# Fitting an antibody to a Stenotrophomonas DUF3617 protein

Let's begin with the surface our antibody covers: one side of a helix, neighbouring strands and loops, and the C-terminal tail, where acidic side chains lie among exposed leucines. It belongs to a DUF3617 domain-containing protein from Stenotrophomonas.

The target: MMKTKVIAVMAAMLLLGTVQARPNAEWNLKGASRTEGKVVLTLVSKEPELTTANRQAAEQTATRQCATWGLATAELNGEIERVCDGRSRFGKCKRWQFTMPLQCNASAP

The starting antibody Fv: VH: EVQLLESGGGVVQPGGSLRLSCAASGFKFDYYSMNWVRQAPGRGLEWVSAISFSGALTYYADSVKGRFTISRDNSKNTLYLQMNSLRAEDTAVYYCAKQGSGYYSRRNTGALDYWGQGTLVTVSS VL: DIVMTQSPLSLPVTPGEPASISCRSSQSLLFSDGNNYLDWYLQKPGQSPQLLIYLASNRASGVPDRFSGSGSGTDFTLKISRVEAEDVGVYYCMQTLQYPRTFGQGTRLEIK

Co-folded model of the target and the binder:
Amino acid sequence: MMKTKVIAVMAAMLLLGTVQARPNAEWNLKGASRTEGKVVLTLVSKEPELTTANRQAAEQTATRQCATWGLATAELNGEIERVCDGRSRFGKCKRWQFTMPLQCNASAP
Amino acid sequence: EVQLLESGGGVVQPGGSLRLSCAASGFKFDYYSMNWVRQAPGRGLEWVSAISFSGALTYYADSVKGRFTISRDNSKNTLYLQMNSLRAEDTAVYYCAKQGSGYYSRRNTGALDYWGQGTLVTVSS
Amino acid sequence: DIVMTQSPLSLPVTPGEPASISCRSSQSLLFSDGNNYLDWYLQKPGQSPQLLIYLASNRASGVPDRFSGSGSGTDFTLKISRVEAEDVGVYYCMQTLQYPRTFGQGTRLEIK
């Protein structure tokens, strides 16, 4: 029932020509430490590479989290990891999970 | 080996414009915030501007706000400083500087761990 | 803006003797993580600045152990246990707690 609704919506969007690239997928907060000023974000994408917009969205998302702690902006604090999150029946990866570790800067005035 | 090479300095009249470039190599450029620091002849260091690793966040000293624009092209490993409405007091050597690792690594946060050799900007009437 | 004040501004030293440079900030640089966001840089004659100390007391890679940083809050010190001829130059402190980043005026270390 639910799956059929989703398929129909996707098909209708394709027919209306509204399947243009949607805004970047939302980054999910995977981990947070106020004491250490750390934020870990994840994103699942059908694309094998992050775009500039994806990276900027992650930085902004982490920076908003930093701000709730009275901290300043976030910066990347390690490697961006990519792992396969879903495969086709032929074993080809069709979905990737990205994990981005970020560190809050010290407080802004 | 980390290398930062500034270019684009020169002589310009007041009110003129220049664009500085900093070519980076030897590290993952898009992992680090980048900074511009300047030094007027015979004077001390003055922080000018910073840009976050993705380019989404920018910061400026009050003396250059509205006139200077920091940017980066991560596909070219290059940092830029567009300087408009130049004044005599902008005369300085301009350094490109790499910001170090974040707090999690316990190395440094905000520290400028590598510097270029600088490029001279002279604003003279 | 956080104002950084160095003293002395000029420091003549006999080789082999210790040196001490003070840096004072207009606001505390101590963050809730227990770190003081204060760096020390050296600019040797004719060269670009180089990082010596970060987070008040940590030596940067390749910096000799005769350099040490200490202090907390608003009051910081760079010490050189035995000055060598290669230590000549201008020493700057810089706060990294907030934007804009701000430097001290510099301390010129020179050989008597």
């Amino acid at each position: 029932m639910m799956k059929t609704k989703v398929i129909a919506v996707m098909a209708a969007m394709l027919l209306l020509g509204t399947v243009q690239a949607r805004p970047n997928a939302e980054w999910n907060l995977k981990g947070a430490s106020r004491t250490e000023g750390k934020v870990v974000l994840t994103l699942v994408s059908k694309e094998p590479e992050l775009t500039t917009a994806n990276r900027q969205a992650a930085e902004q998302t982490a920076t908003r989290q930093c701000a709730t702690w009275g901290l300043a902006t976030a910066e990347l604090n390690g490697e961006i990891e990519r792992v396969c999150d879903g495969r086709s029946r032929f074993g080809k990866c069709k979905r990737w999970q990205f994990t981005m570790p970020l560190q809050c800067n010290a407080s802004a005035p | 080996e980390v290398q930062l090479l500034e270019s684009g300095g020169g002589v310009v009249q007041p009110g003129g414009s220049l664009r500085l470039s900093c070519a980076a190599s030897g590290f993952k450029f898009d992992y680090y915030s980048m900074n511009w620091v300047r030094q007027a002849p015979g004077r001390g260091l003055e922080w000018v501007s910073a840009i976050s690793f993705s380019g989404a966040l920018t910061y400026y000293a009050d003396s250059v706000k509205g006139r200077f624009t920091i940017s980066r092209d991560n596909s070219k490993n290059t940092l830029y400083l567009q300087m408009n409405s130049l004044r005599a007091e902008d005369t300085a050597v301009y350094y490109c500087a790499k910001q170090g690792s974040g707090y999690y690594s316990r190395r440094n946060t905000g520290a400028l761990d590598y510097w270029g050799q600088g490029t001279l900007v002279t604003v003279s009437s | 803006d956080i104002v950084m004040t160095q003293s002395p501004l000029s420091l003549p030293v006999t080789p082999g003797e210790p040196a001490s440079i003070s840096c004072r900030s207009s606001q505390s640089l101590l963050f809730s993580d227990g770190n003081n966001y204060l760096d020390w840089y050296l600019q040797k004659p004719g060269q670009s600045p180089q990082l010596l100390i970060y987070l008040a007391s940590n030596r940067a890679s390749g910096v000799p152990d005769r350099f040490s940083g200490s202090g907390s809050g608003t009051d910081f010190t760079l010490k050189i246990s035995r000055v060598e001829a290669e230590d000549v130059g201008v020493y700057y402190c810089m706060q990294t707690l907030q934007y804009p980043r701000t430097f001290g005026q510099g301390t010129r270390l020179e050989i008597k």

Numbering is sequential along each chain, with antibody residues marked VH or VL. Every structure and every effect on binding here comes from computation rather than experiment.

At the outset, VH Phe53 rests against target Glu59, Glu75, Leu76 and Leu102, while VH Ser52 and Ser54 hydrogen-bond to target Glu59. VH Lys28 and Asp30 form salt bridges with target Glu79 and Arg55, respectively, and VL covers the tail. Each step makes one or more swaps in the running best.

## Step 1: VH Met34Leu

With VH Met34Leu, in CDR-H1, predicted binding is improved. Neither side chain keeps a steady hold on the target, so the contacts don't explain the gain. We carry the swap forward.

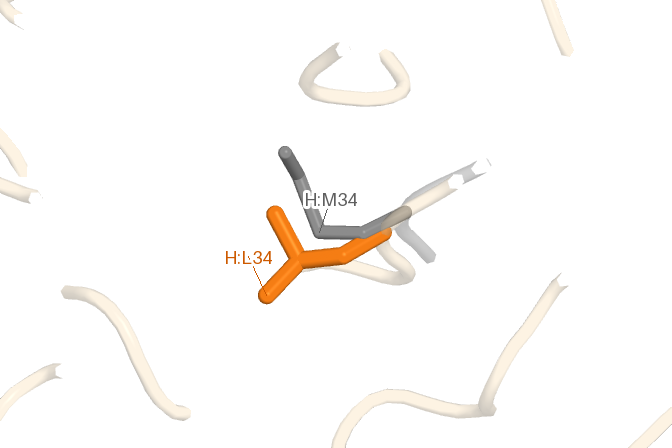
VH Met34Leu, old side chain gray and new orange, with no target residue (blue in other close-ups) near enough to draw. Only one of the repeated predictions is pictured each time, with dashes for its possible hydrogen bonds; the text follows the consensus of the predictions, so the two can differ.

## Step 2: VH Ala56Leu/Gly102Tyr

Next comes VH Ala56Leu/Gly102Tyr, and predicted affinity is much higher. In CDR-H2, alanine reaches only target Gln56, whereas leucine also lies against Glu59 and Gln60, plausibly covering their hydrocarbon stems. The CDR-H3 tyrosine, like the glycine, merely grazes target Asn77, and VH Tyr31 gains a hydrogen bond to the backbone of target Ile80. We can't divide the credit, and both swaps stay.

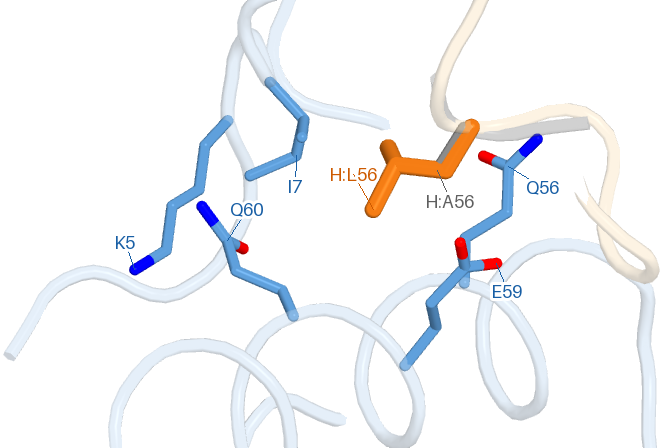
VH Ala56Leu beside target Gln56, Glu59 and Gln60, with the old binder laid onto the new pose.

## Step 3: VH Leu57Arg/Arg107Gln

VH Leu57Arg/Arg107Gln leaves predicted binding sharply reduced. The new CDR-H2 arginine keeps leucine's contact with target Thr73 but loses Glu59, despite their opposite charges. In CDR-H3, a faint contact with target Gln103 disappears, and the antibody shifts. Either swap could be responsible, and we keep neither.

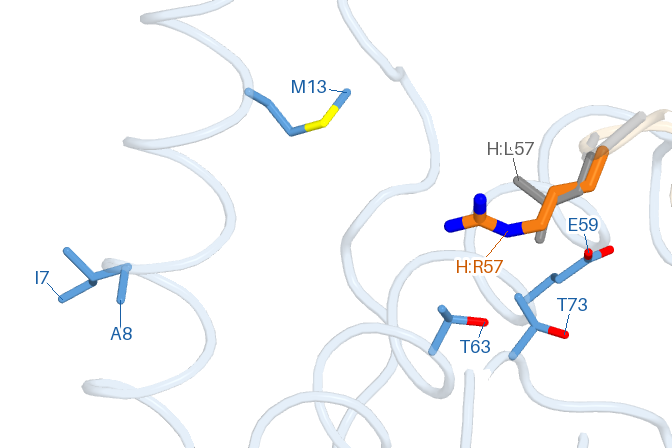
VH Leu57Arg near target Glu59, Thr63 and Thr73.

## Step 4: VH Leu56Ala/Tyr102Gly/Gly110Ile

For VH Leu56Ala/Tyr102Gly/Gly110Ile, predicted affinity is much lower. The pose moves, and alanine gives up target Glu59 and Gln60. In CDR-H3, glycine loses touch with target Asn77, while isoleucine only brushes Glu75. Undoing step 2 is a likely cause, though isoleucine may contribute. The running best stands.

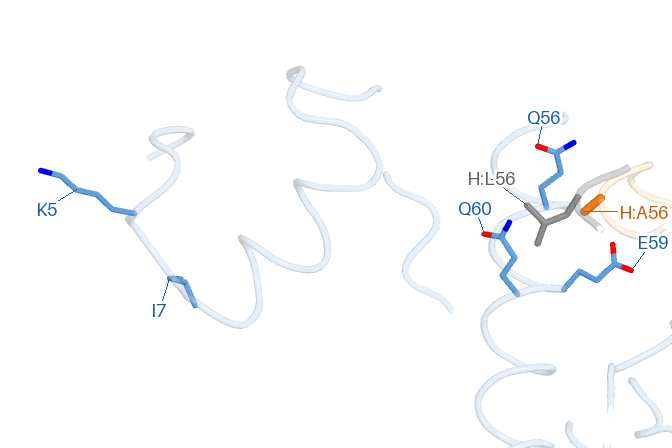
VH Leu56Ala with target Gln56, Glu59 and Gln60.

## Step 5: VH Leu56Ala and VL Phe31Ala

Pair VH Leu56Ala with VL Phe31Ala, and predicted binding is essentially unchanged. The VH alanine loses target Glu59, and CDR-L1 loses a ring that lay against target Leu71 and Ala106. But the antibody resettles: VH Ser101 and VL Ser32 hydrogen-bond to the target backbone at Leu76 and Ser107, respectively, and VL Asp33 meets target Ala106. These gains may offset the losses. Neither swap is adopted here.

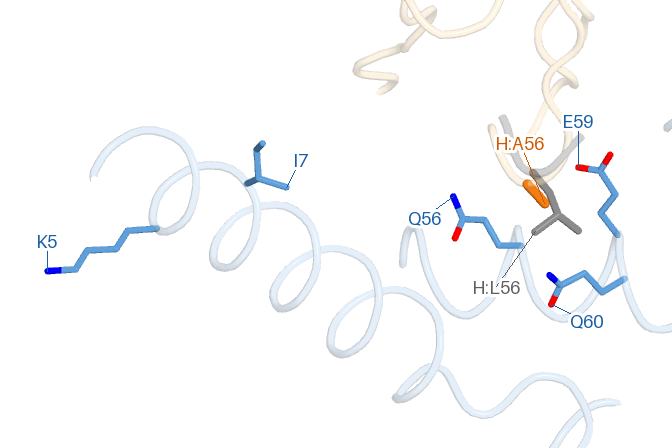
VH Leu56Ala facing target Gln56, Glu59 and Gln60.

## Step 6: VL Phe31Ala/Ser32Thr

VL Phe31Ala/Ser32Thr gives higher predicted affinity. Serine had no stable contact, but in the shifted pose threonine nestles against target Ser107 and Pro109 and hydrogen-bonds to the Ser107 backbone. Alanine only skims the tail, so perhaps removing the ring lets its neighbour approach. The pair joins the running best.

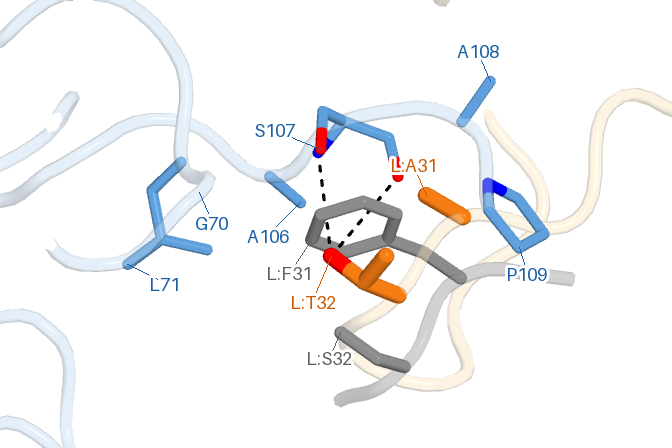
VL Phe31Ala/Ser32Thr beside target Leu71, Ala106, Ser107 and Pro109.

## Step 7: VH Ser54Val

With VH Ser54Val alone, predicted binding is greatly reduced. This CDR-H2 serine sits against target Arg55, Gln56 and Glu59, hydrogen-bonding to the latter two. Valine is branched and has no hydroxyl, so it probably crowds the helix and forfeits a bond to Glu59. The variant can't be placed reliably, and serine stays.

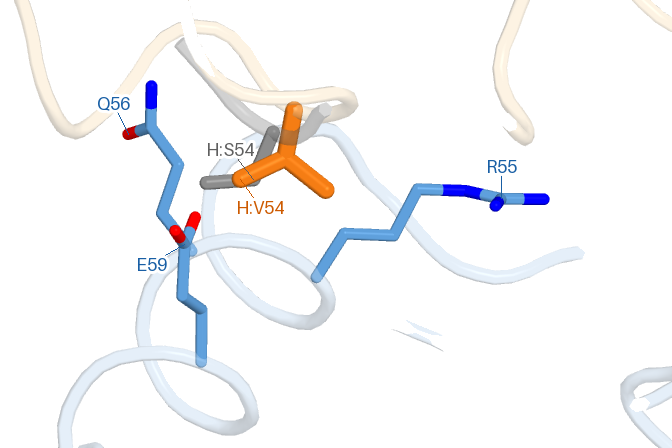
VH Ser54Val with target Arg55, Gln56 and Glu59.

## Step 8: VH Tyr31Ser/Phe53Arg/Gln99Arg

VH Tyr31Ser/Phe53Arg/Gln99Arg alters all three VH loops, and predicted affinity is far lower. We remove the tyrosine covering target Leu76, Glu79 and Ile80, and the phenylalanine covering Leu76 and Leu102; the glutamine hardly reached Glu75. No trustworthy pose emerges. Extra positive charge apparently can't make up for the rings, even among glutamates, and we discard the set.

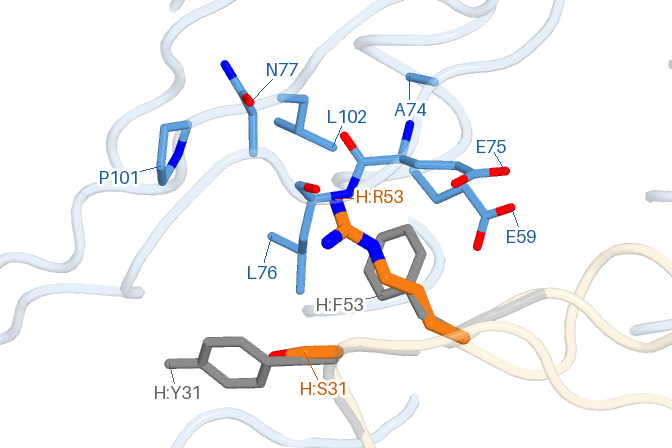
VH Tyr31Ser/Phe53Arg laid onto the earlier pose, near target Glu59, Glu75, Leu76 and Leu102.

## Step 9: VH Tyr102Leu and VL Leu30Phe

After VH Tyr102Leu and VL Leu30Phe, predicted affinity is about the same. By now the VH tyrosine lies against target Glu75, Leu76 and Asn77, and its replacement only grazes the last two. VL position 30 remains at the fringe of the tail. The thinner contacts don't explain the tie, and the running best is retained.

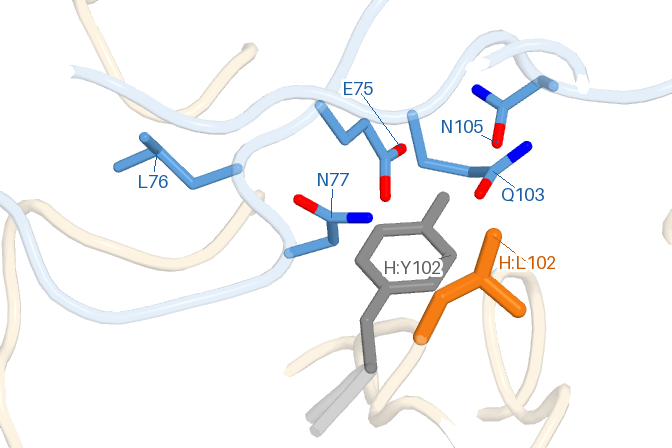
VH Tyr102Leu beside target Glu75, Leu76 and Asn77.

## Step 10: VH Gly110Asn and VL Leu30Phe/Asp33Tyr

Combine VH Gly110Asn with VL Leu30Phe/Asp33Tyr, and predicted binding is improved. Where aspartate met target Ala106, tyrosine reaches Glu36 and Gly37 and hydrogen-bonds to Gln103 and the Cys104 backbone. VL Thr32 trades target Pro109 and one backbone bond for Leu71 and Ala106. The asparagine scarcely meets target Asn105 and the phenylalanine has no lasting contact, so tyrosine is the likeliest contributor, though it isn't tested alone. All three go forward.

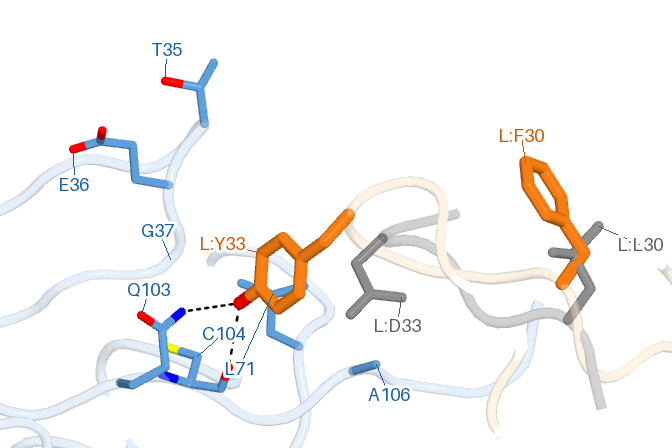
VL Leu30Phe/Asp33Tyr with target Glu36, Gly37, Gln103 and Cys104.

## Step 11: VH Leu56Phe/Leu57Asn

VH Leu56Phe/Leu57Asn leaves predicted binding roughly unchanged. Phenylalanine covers the same three helix residues as leucine. Asparagine exchanges packing against target Glu59 and Thr73 for a hydrogen bond to Glu59, while VH Tyr59 bonds to target Thr73. It looks like an even trade, and the leucines remain.

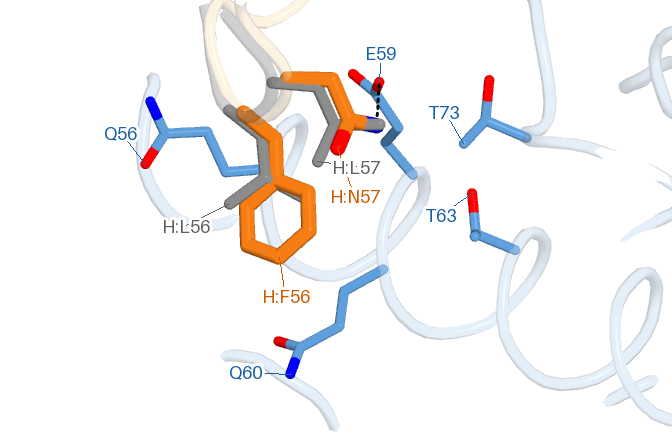
VH Leu56Phe/Leu57Asn near target Gln56, Glu59, Gln60 and Thr73.

## Step 12: VL Leu97Tyr

In CDR-L3, VL Leu97Tyr makes predicted affinity much lower. Leucine's packing against target Ala108 gives way to a backbone hydrogen bond to Ser107. Meanwhile VL Thr32 loses target Ala106 and Ser107, and VH Ser54 loses its backbone bond to target Glu59. The larger ring seems to unsettle both chains, so we keep leucine.

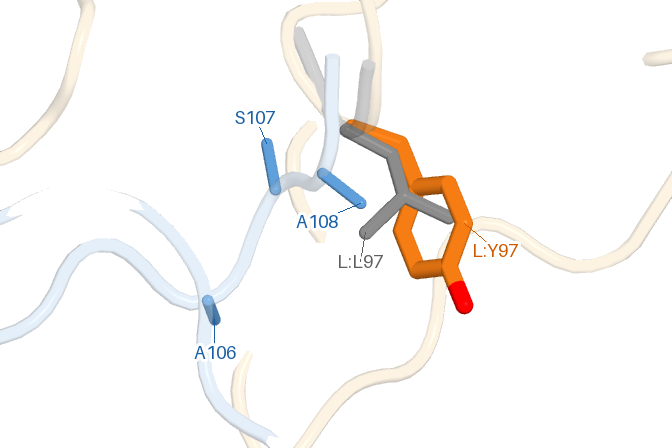
VL Leu97Tyr beside target Ala106, Ser107 and Ala108.

## Step 13: VH Tyr31Gln/Gln99Tyr and VL Thr32Leu

With VH Tyr31Gln/Gln99Tyr and VL Thr32Leu, predicted binding is strongly reduced. VH Gln31 still touches target Leu76 and Ile80 but lacks tyrosine's two hydrogen bonds. VL Leu32 likewise keeps its packing but drops the bond to target Ser107, and VH Tyr99 finds no steady partner. The missing hydrogen bonds may account for the loss. None of these swaps stays.

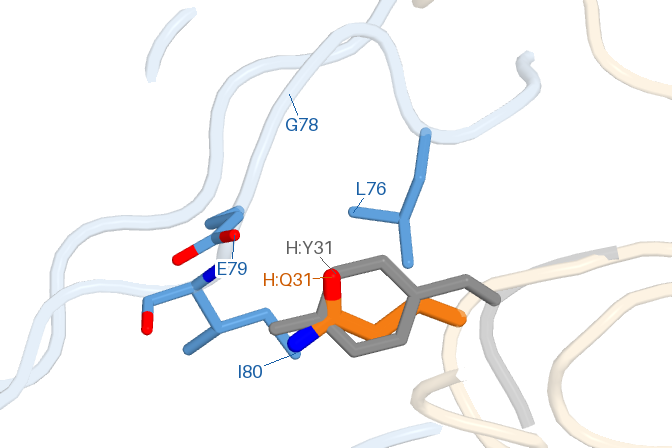
VH Tyr31Gln with target Leu76, Glu79 and Ile80.

## Step 14: VH Tyr31Ser/Phe53Asn and VL Tyr37Asn

VH Tyr31Ser/Phe53Asn plus VL Tyr37Asn yields far lower predicted affinity. Small polar groups replace both rings around target Leu76 and the CDR-L1 ring on target Ala106. Lost packing is a reasonable inference, but the variant's placement is too uncertain to show new contacts. We stay with the running best.

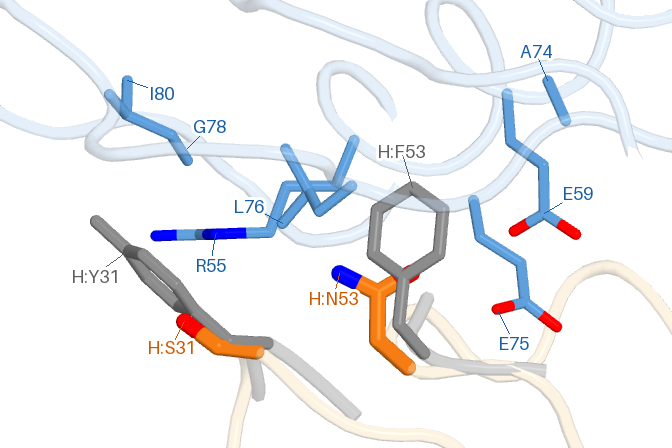
VH Tyr31Ser/Phe53Asn laid onto the earlier pose, beside target Glu59, Glu75, Leu76 and Ile80.

## Step 15: VH Ser52Arg/Leu56Glu

Make VH Ser52Arg/Leu56Glu in CDR-H2, and predicted binding is severely reduced. A long arginine replaces the small serine bonded to target Glu59, and a negative charge replaces the leucine beside that same acid. Crowding and repulsion are both plausible, though we have no dependable pose to check. The pair is dropped.

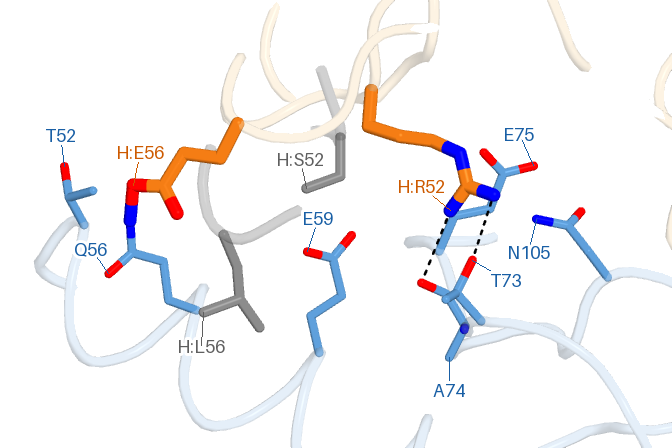
VH Ser52Arg/Leu56Glu near target Gln56, Glu59 and Glu75.

## Step 16: VL Tyr33Pro/Leu97Gln

For VL Tyr33Pro/Leu97Gln, predicted affinity is lower. Proline retains only target Glu36, losing tyrosine's hydrogen bonds. Glutamine leaves target Ala108 and bonds through its backbone to Ser107, which VL Thr32 releases. Several other hydrogen bonds appear, apparently without repaying those losses, and the running best holds.

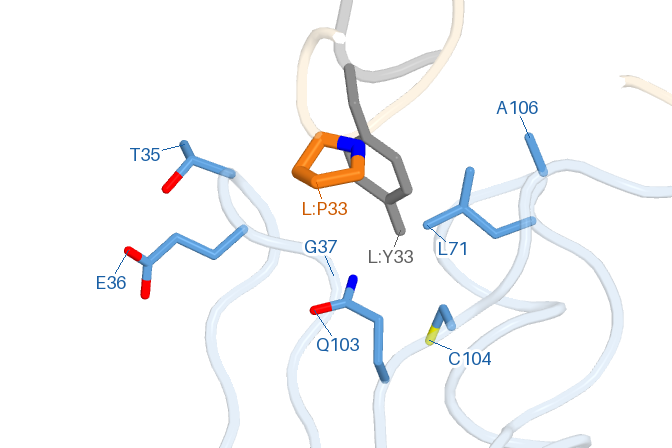
VL Tyr33Pro with target Glu36, Gly37, Gln103 and Cys104.

## What this surface asks of a binder

The overall best comes from step 10, carrying VH Met34Leu/Ala56Leu/Gly102Tyr/Gly110Asn and VL Leu30Phe/Phe31Ala/Ser32Thr/Asp33Tyr. Its predicted affinity is much higher than the starting design's, and its interface is modelled with confidence.

Its sequence: VH: EVQLLESGGGVVQPGGSLRLSCAASGFKFDYYSLNWVRQAPGRGLEWVSAISFSGLLTYYADSVKGRFTISRDNSKNTLYLQMNSLRAEDTAVYYCAKQGSYYYSRRNTNALDYWGQGTLVTVSS VL: DIVMTQSPLSLPVTPGEPASISCRSSQSLFATYGNNYLDWYLQKPGQSPQLLIYLASNRASGVPDRFSGSGSGTDFTLKISRVEAEDVGVYYCMQTLQYPRTFGQGTRLEIK

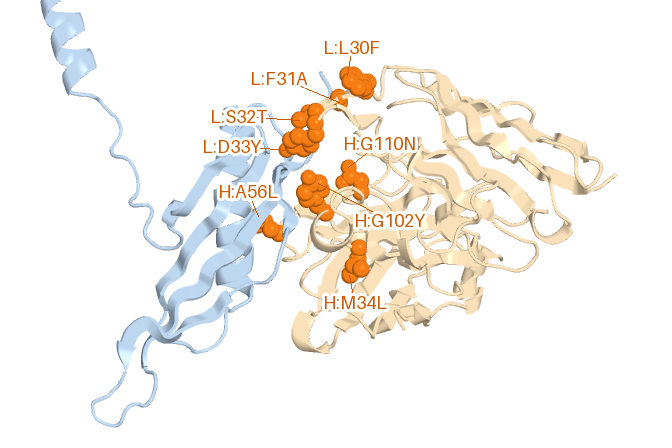
The whole final complex, target pale blue and binder pale orange, with side chains that differ from the start as orange spheres.

The predictions favor aromatic rings at VH 31 and 53 around target Leu76, with the tyrosine also bonding to target Glu79 and Ile80. Against the helix, they favor small serines at VH 52 and 54 for target Glu59, alongside leucines at VH 56 and 57, where a phenylalanine and asparagine pair does about as well.

In VL, they favor alanine at 31 together with threonine at 32 to bond to the tail's backbone, tyrosine at 33 to reach target Gln103 and Cys104, and leucine at 97 against target Ala108.

The clearest things to avoid are valine at VH 54 and tyrosine at VL 97, each tested alone. Combined swaps also argue against stripping the central rings, adding charges to CDR-H2, or keeping the packing at VH 31 and VL 32 while giving up their hydrogen bonds.